# Tuning a minibinder against a Niabella arabinanase domain

A tryptophan lies among the strands of this target, in a hydrophobic patch bordered by polar side chains. The target is an extracellular endo-alpha-(1->5)-L-arabinanase C-terminal domain-containing protein from Niabella, possibly just one domain of it.

Target sequence: MKTFTHFFMTAVLFTTLALAGSCRKDKESAAPPSPVLGTWKGSVTGKGDPIPIRFDILDNGTVIAQAQSAQFSGTWKLTANDFEAGFVVESIKATAKGTLSEGKNKITGTWLENNNGKITEQQLTLSKN

Starting binder, 85 residues: MSEEERRDFLSFGPGNLIFQYVSQRRLLRRAAERGELKPEDIEVIREYFRAAGRLSEAVDRVLDRLRREPSPEVVDELYAAMLKQ

The predicted pose of the binder on its target:
Amino acid sequence: MKTFTHFFMTAVLFTTLALAGSCRKDKESAAPPSPVLGTWKGSVTGKGDPIPIRFDILDNGTVIAQAQSAQFSGTWKLTANDFEAGFVVESIKATAKGTLSEGKNKITGTWLENNNGKITEQQLTLSKN
Amino acid sequence: MSEEERRDFLSFGPGNLIFQYVSQRRLLRRAAERGELKPEDIEVIREYFRAAGRLSEAVDRVLDRLRREPSPEVVDELYAAMLKQ
Repeated sequence: MKTFTHFFMTAVLFTTLALAGSCRKDKESAAPPSPVLGTWKGSVTGKGDPIPIRFDILDNGTVIAQAQSAQFSGTWKLTANDFEAGFVVESIKATAKGTLSEGKNKITGTWLENNNGKITEQQLTLSKN
Repeated sequence: MSEEERRDFLSFGPGNLIFQYVSQRRLLRRAAERGELKPEDIEVIREYFRAAGRLSEAVDRVLDRLRREPSPEVVDELYAAMLKQ
């Protein structure tokens, strides 16, 4: 209900009516959904065969990465066309950085892993249908 | 391990540490949970770590233990030792 959402001032400090739990996604502005939301498929490529990877990018700032038989979560942001996602598993910090194409359907960039200061960097490509 | 699982395990390159920790470990844990991690599989794993340059003395000792006691917990120890290298 737009009125509800826009009437944060009725959410006036005391709107004692303000049922705390009734705010829906009201923390969020009415900004358009990010073009990166949804499912992306692609690969991480170094010296060997490309490793298939899937990103599920969610509107709560979470990204779920799936590779072969495993799944792990991280956070993402998009600044203009600069996409970034970060993952931490044990001592491994992985960062996906890429550029969103003009068609909003391709991200290309790097997959960087840092484990206790030992760094590897590989190519990342992702496509959205 | 099945043939498909062995092939999947061997498909990871040495520069994919997070995928090895998450994916290889999960694959091996499942095989261990099902009682399907055989001694010959341990030798395949040892060869992989050796070829990847990650067969430290610590990793090798955990592999010996995994061969004697194939359990998900020892698989977790294997990958923890890998990360400390």

The binder lays helix 2 across that tryptophan, Trp111, and the target's Phe72, Val89 and Ile92, while helix 5 meets the edge of the patch. All structures and changes in binding here come from computation, not measurement. Each step starts from the best design so far, and mutations carry forward only where stated.

## S23R

The binder's Ser23, in helix 2, rests against target Ala70. What does a long, charged arginine do here?

Predicted binding is about the same. Arg23 still touches only Ala70, and hydrogen bonds to target Gln68 and Glu90 disappear elsewhere.

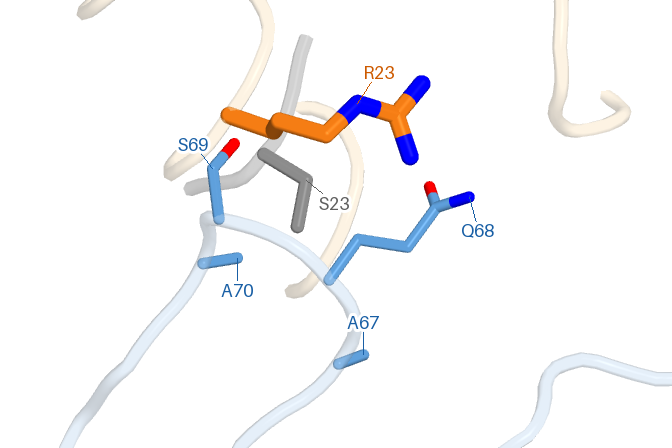
S23R beside target Gln68, Ser69 and Ala70, with the old side chain gray, the new one orange and target residues blue. Dashes in these pictures mark polar contacts in a single prediction; the text counts only contacts that most of the models share.

## G15A+L83K

The backbone of binder Gly15, in a loop, hydrogen-bonds to target Gln122. Leu83, in helix 5, touches target Glu90 and Ile92, and its backbone bonds to Asn115. How do alanine and lysine fare in their places?

The pair is predicted to bind far worse. The binder cannot be placed reliably, and this step alone cannot divide the blame.

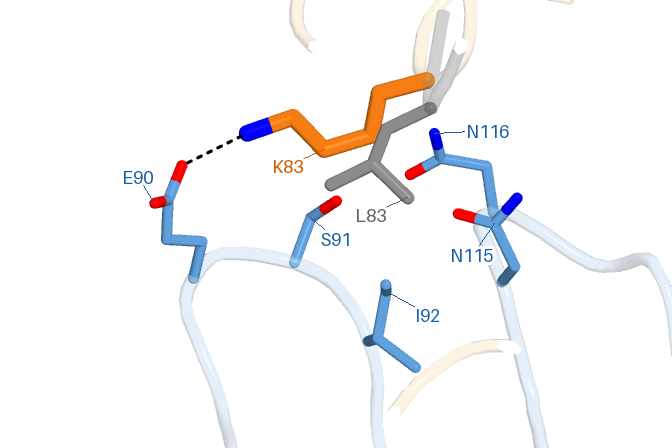
L83K near target Glu90, Ile92 and Asn115.

## F12Q

Phe12, in a binder loop, leans on target Gln68. Does trading its ring for glutamine matter?

By the model, binding is about as likely as before. Gln12 only grazes Gln68, which suggests the ring's contact contributes little.

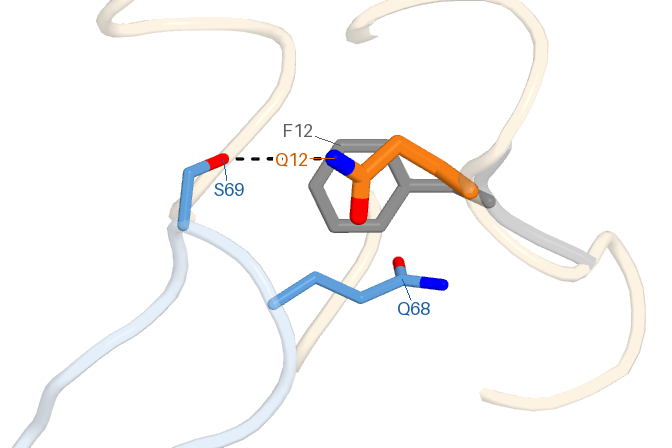
F12Q near target Gln68 and Ser69, with the old binder laid onto the new pose.

## F19G

From helix 2, Phe19 reaches target Ile51, Ile53, Ala67, Phe72 and Trp111. What happens without its side chain?

The design is predicted to bind worse. Gly19 merely brushes target Ala70, and binder Asn16 loses its hydrogen bond to Gln122. Glycine probably leaves the hydrophobic patch uncovered.

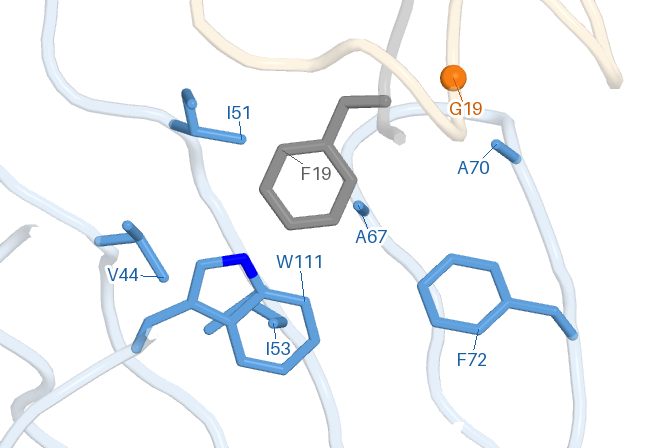
F19G among target Ile51, Ile53, Phe72 and Trp111.

## G15A

What if binder Gly15, with its backbone bond to target Gln122, becomes alanine on its own?

The model finds binding far less likely and offers no dependable pose. The loop may need a backbone shape that glycine adopts easily, or lack room for a methyl group. Since G15A suffices to explain the earlier pair's result, the effect of L83K remains unknown.

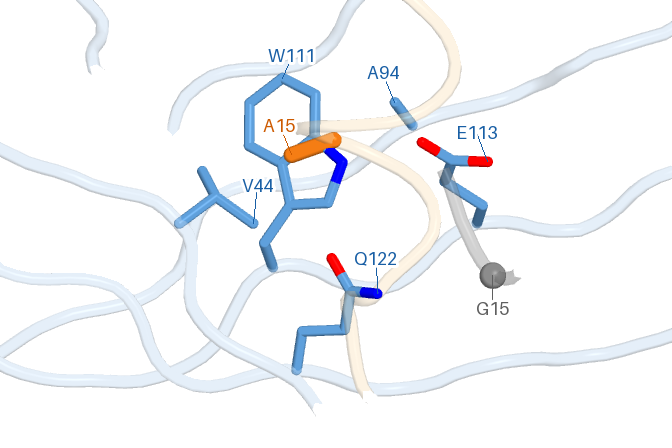
G15A near target Trp111, Glu113 and Gln122, with the variant laid onto the earlier design's pose.

## I18L

Ile18, in helix 2, contacts target Phe72, Val89, Ile92, Trp111 and Glu113, with a backbone hydrogen bond to the last. Does its isomer leucine behave differently?

It is predicted to bind better, and I18L carries forward. Leu18 keeps Phe72, Val89, Ile92 and the backbone bond but adds no partner, so contacts do not explain the gain. Leucine's greater preference for helices may help.

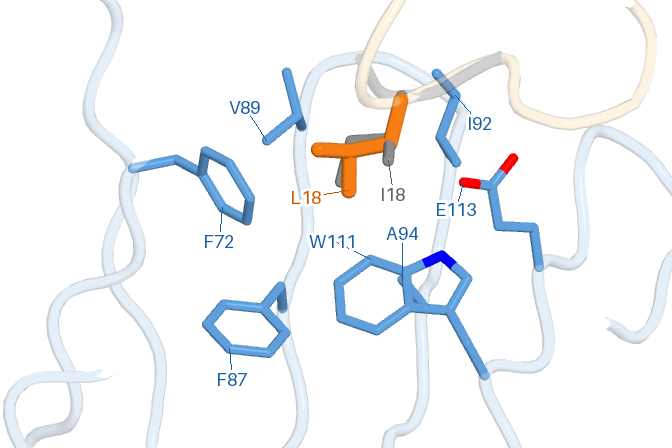
I18L among target Phe72, Val89, Ile92 and Trp111.

## L83F

Binder Leu83 sits against target Glu90 and Ile92 and bonds to Asn115. How does a larger hydrophobic residue, phenylalanine, compare?

Predicted binding is far worse, with no trustworthy placement of the binder. The rigid ring may be too bulky for this spot.

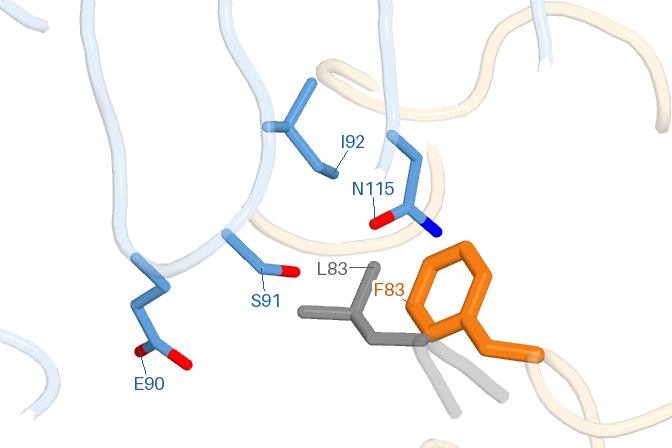
L83F beside target Glu90, Ile92 and Asn115.

## L17K+L83N

Leu17, in helix 2, touches target Ile92 and Asn115, and its backbone bonds to Glu113. Binder Leu83 also covers Ile92. What follows when both turn polar?

This variant is far less likely to bind, by the model, and its pose is uncertain. Losing hydrophobic cover over Ile92 is a plausible cause, though either mutation could be responsible.

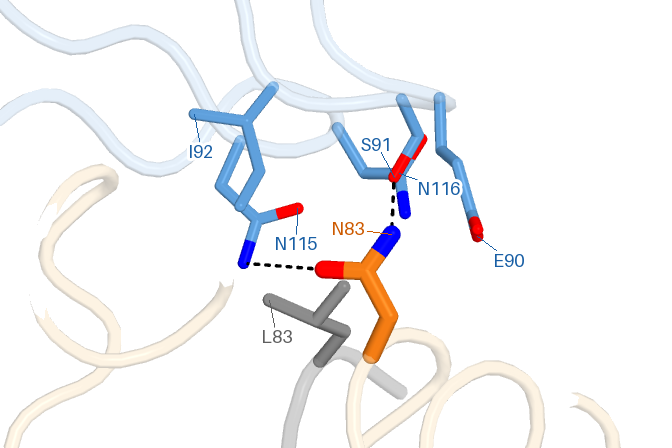
L83N near target Glu90, Ile92, Asn115 and Asn116.

## D8E+F19M

Asp8, in helix 1, skims target Gln68, while binder Phe19 covers the Trp111 patch, now including Val44. What do a longer acid and a flexible methionine bring?

The prediction hardly moves. Glu8 still skims Gln68, Met19 keeps the ring's partners except Val44, and binder Leu18 gains Trp111. Methionine appears able to stand in for phenylalanine.

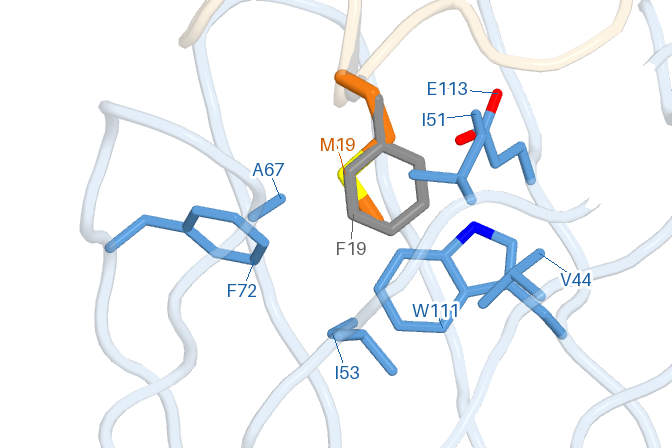
F19M among target Val44, Ile51, Phe72 and Trp111.

## D8E

Binder Asp8 makes only glancing contact with target Gln68. What does glutamate do by itself?

Predicted binding stays level. Glu8 lies more fully against Gln68, but that contact seems to be worth little.

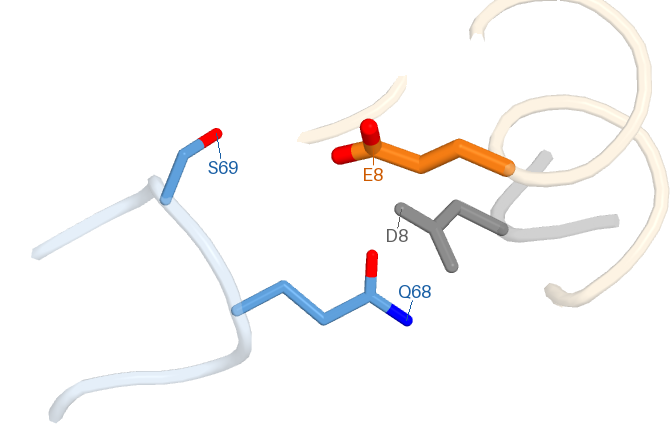
D8E beside target Gln68 and Ser69.

## L83N

Asparagine is close to leucine in size. Can it replace binder Leu83 against target Glu90 and Ile92 when Leu17 is left alone?

The variant is predicted to bind far worse, and no reliable complex emerges. A polar amide probably suits Ile92 poorly. This mutation could account for the L17K+L83N result, leaving L17K unjudged.

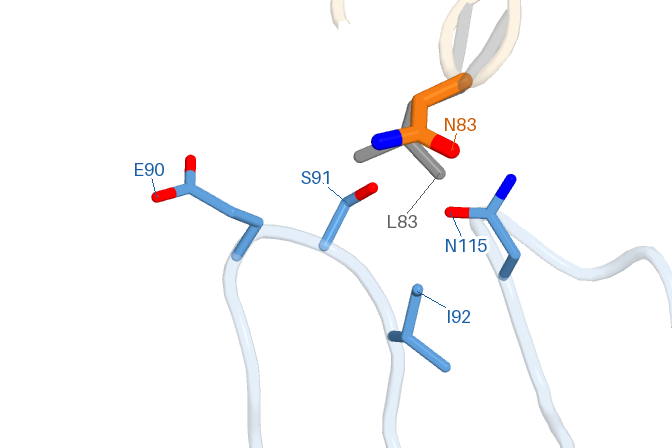
L83N near target Glu90, Ile92 and Asn115, with the variant laid onto the earlier design's pose.

## F19I

Binder Phe19 spans target Val44, Ile51, Ile53, Ala67, Phe72 and Trp111. How does isoleucine, also hydrophobic, serve?

Binding becomes less likely, by the model. Ile19 reaches only Ala67 and Phe72, and elsewhere the binder loses hydrogen bonds to Gln68 and Glu90 and its Val22 contact with Val89. A shorter side chain that branches near the backbone probably lacks the reach.

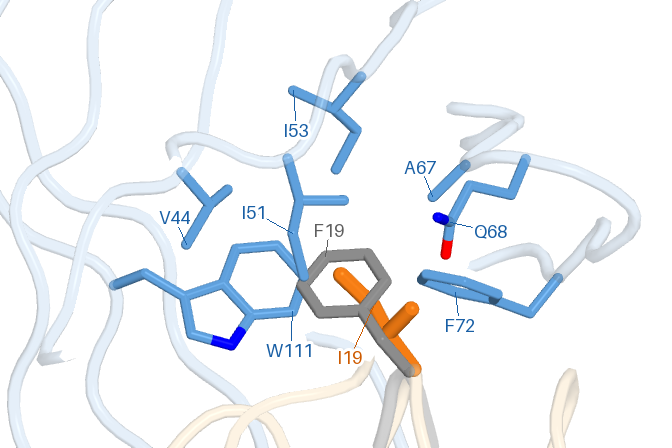
F19I among target Ile51, Ala67, Phe72 and Trp111.

## L83V

What happens when binder Leu83, lying on target Glu90 and Ile92, shrinks to valine?

The design is predicted to bind worse, though the drop is smaller than with phenylalanine or asparagine. Val83 keeps Ile92 and the backbone bond to Asn115 but loses Glu90. Both leucine's shape and its hydrophobicity seem to matter.

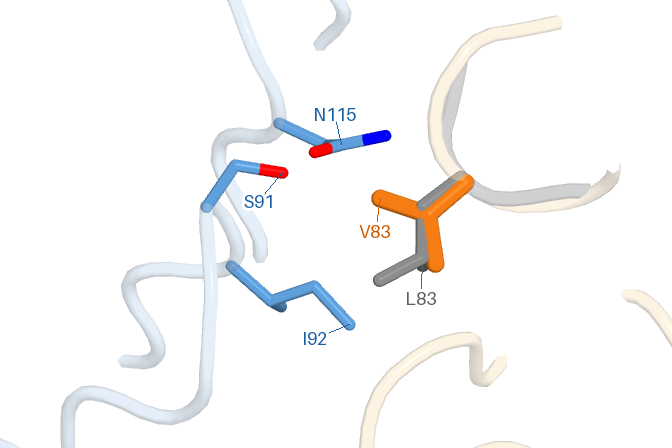
L83V near target Ile92 and Asn115, with the old binder laid onto the new pose.

## D8E+Y79L

Binder Asp8 grazes target Gln68, and Tyr79, in helix 5, has no lasting contact with the target. What comes of changing them together?

The pair is predicted to bind better, and both mutations join I18L. Glu8 now rests on Gln68 and hydrogen-bonds to the side chain and backbone of target Ser69. Binder Tyr21 gains Ile92 and Leu83 gains a backbone bond to Asn116, while binder Phe12 leaves Gln68 and Phe19 leaves Val44 and Ile51.

Because D8E alone is neutral, Y79L appears necessary, whether acting alone or with Glu8. Leu79 makes no stable target contact either, so it may adjust how the binder's helices sit.

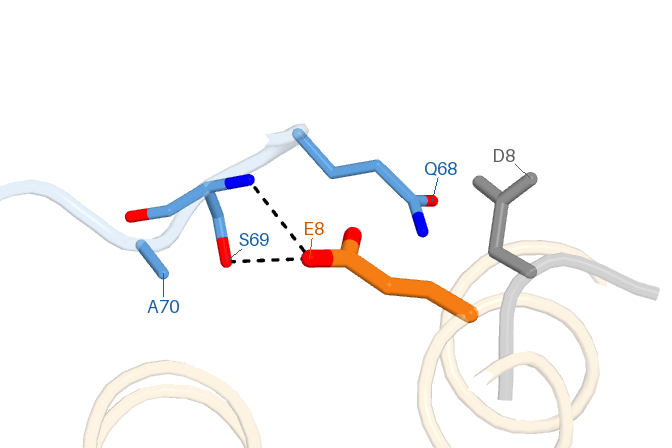
D8E beside target Gln68, Ser69 and Ala70.

## F19M

Binder Phe19 now touches target Ile53, Ala67, Phe72 and Trp111. How does methionine fare in this setting?

The model makes binding more likely, and F19M is kept. Met19 gives up Ile53 but recovers Val44 and Ile51, and binder Leu18 gains target Phe87. The binder also loses Gly15's bond to Gln122, Asn16's contact with Ile51 and Val22's with Phe72. A flexible chain may fit the altered interface better, which would explain why methionine shows no advantage before Y79L.

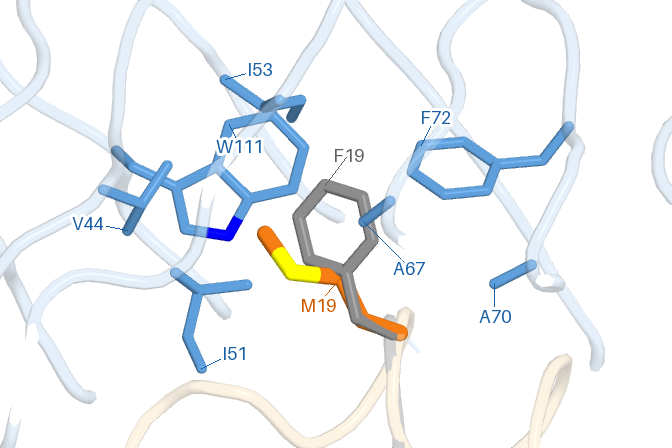
F19M among target Val44, Ile51, Ala67, Phe72 and Trp111.

## Y21R

Tyr21, in helix 2, lies over target Val89, Glu90 and Ile92. What does a positive charge do beside that glutamate?

Predicted binding is far worse. Binder Arg21 and Arg25 both form salt bridges with Glu90, but position 21 loses Val89, and Leu83 loses its bond to target Asn115. Exposed salt bridges probably cannot repay those losses.

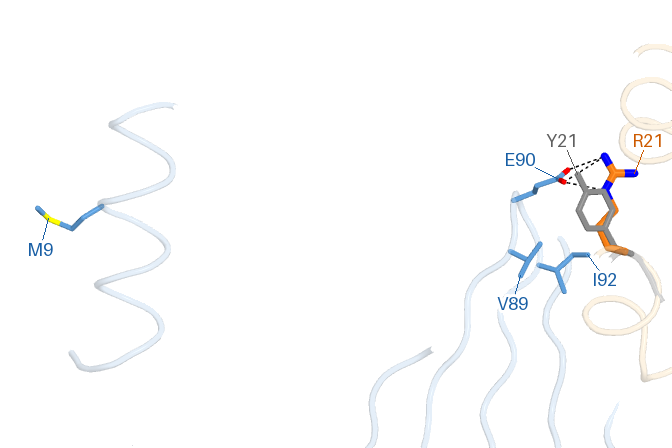
Y21R beside target Val89, Glu90 and Ile92.

## P72I

Binder Pro72, in helix 5, sits away from the target. Does isoleucine there make a difference?

The variant is less likely to bind, by the model. Ile72 also stays clear of the target, while binder Met19 loses target Ile51. The cause is unclear, though proline may help set the start of the helix.

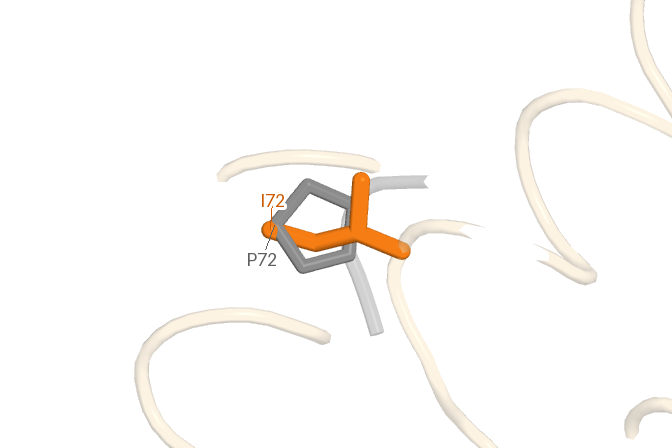
P72I, with no target residue close enough to be drawn.

## What this target wants from a binder

The best design overall carries D8E+I18L+F19M+Y79L. It is predicted to bind far better than the start, with a confidently modelled interface.

Final sequence: MSEEERREFLSFGPGNLLMQYVSQRRLLRRAAERGELKPEDIEVIREYFRAAGRLSEAVDRVLDRLRREPSPEVVDELLAAMLKQ

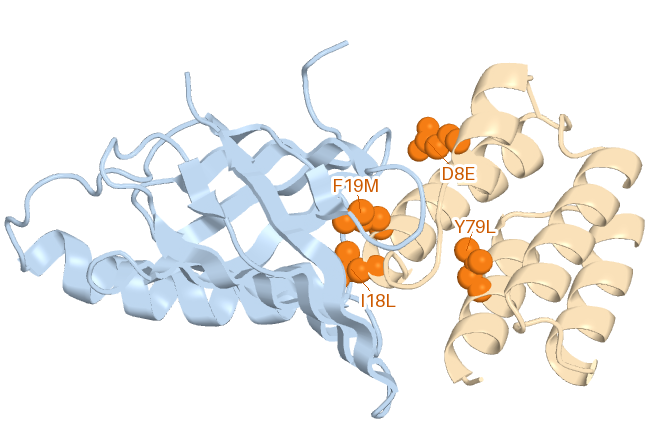
The final complex, with the target pale blue, the binder pale orange and side chains that differ from the start as orange spheres.

The predictions favor a hydrophobic face on binder helix 2. That means leucine at 18 against target Phe72, Phe87, Val89 and Ile92, a long side chain at 19 reaching Trp111 (methionine in the final setting), and tyrosine at 21 over Val89. Binder Leu17 and Leu83 both cover Ile92, and leucine at 83 beats the larger, smaller and polar replacements tried alone.

Around this core, they favor keeping binder Gly15 and Pro72, and pairing Leu79 with Glu8, which bonds to target Ser69. Binder positions 12 and 23 tolerate the mutations tried. The predictions argue against enlarging Gly15, shortening the side chain at 19, or trading the Tyr21 ring for a salt bridge.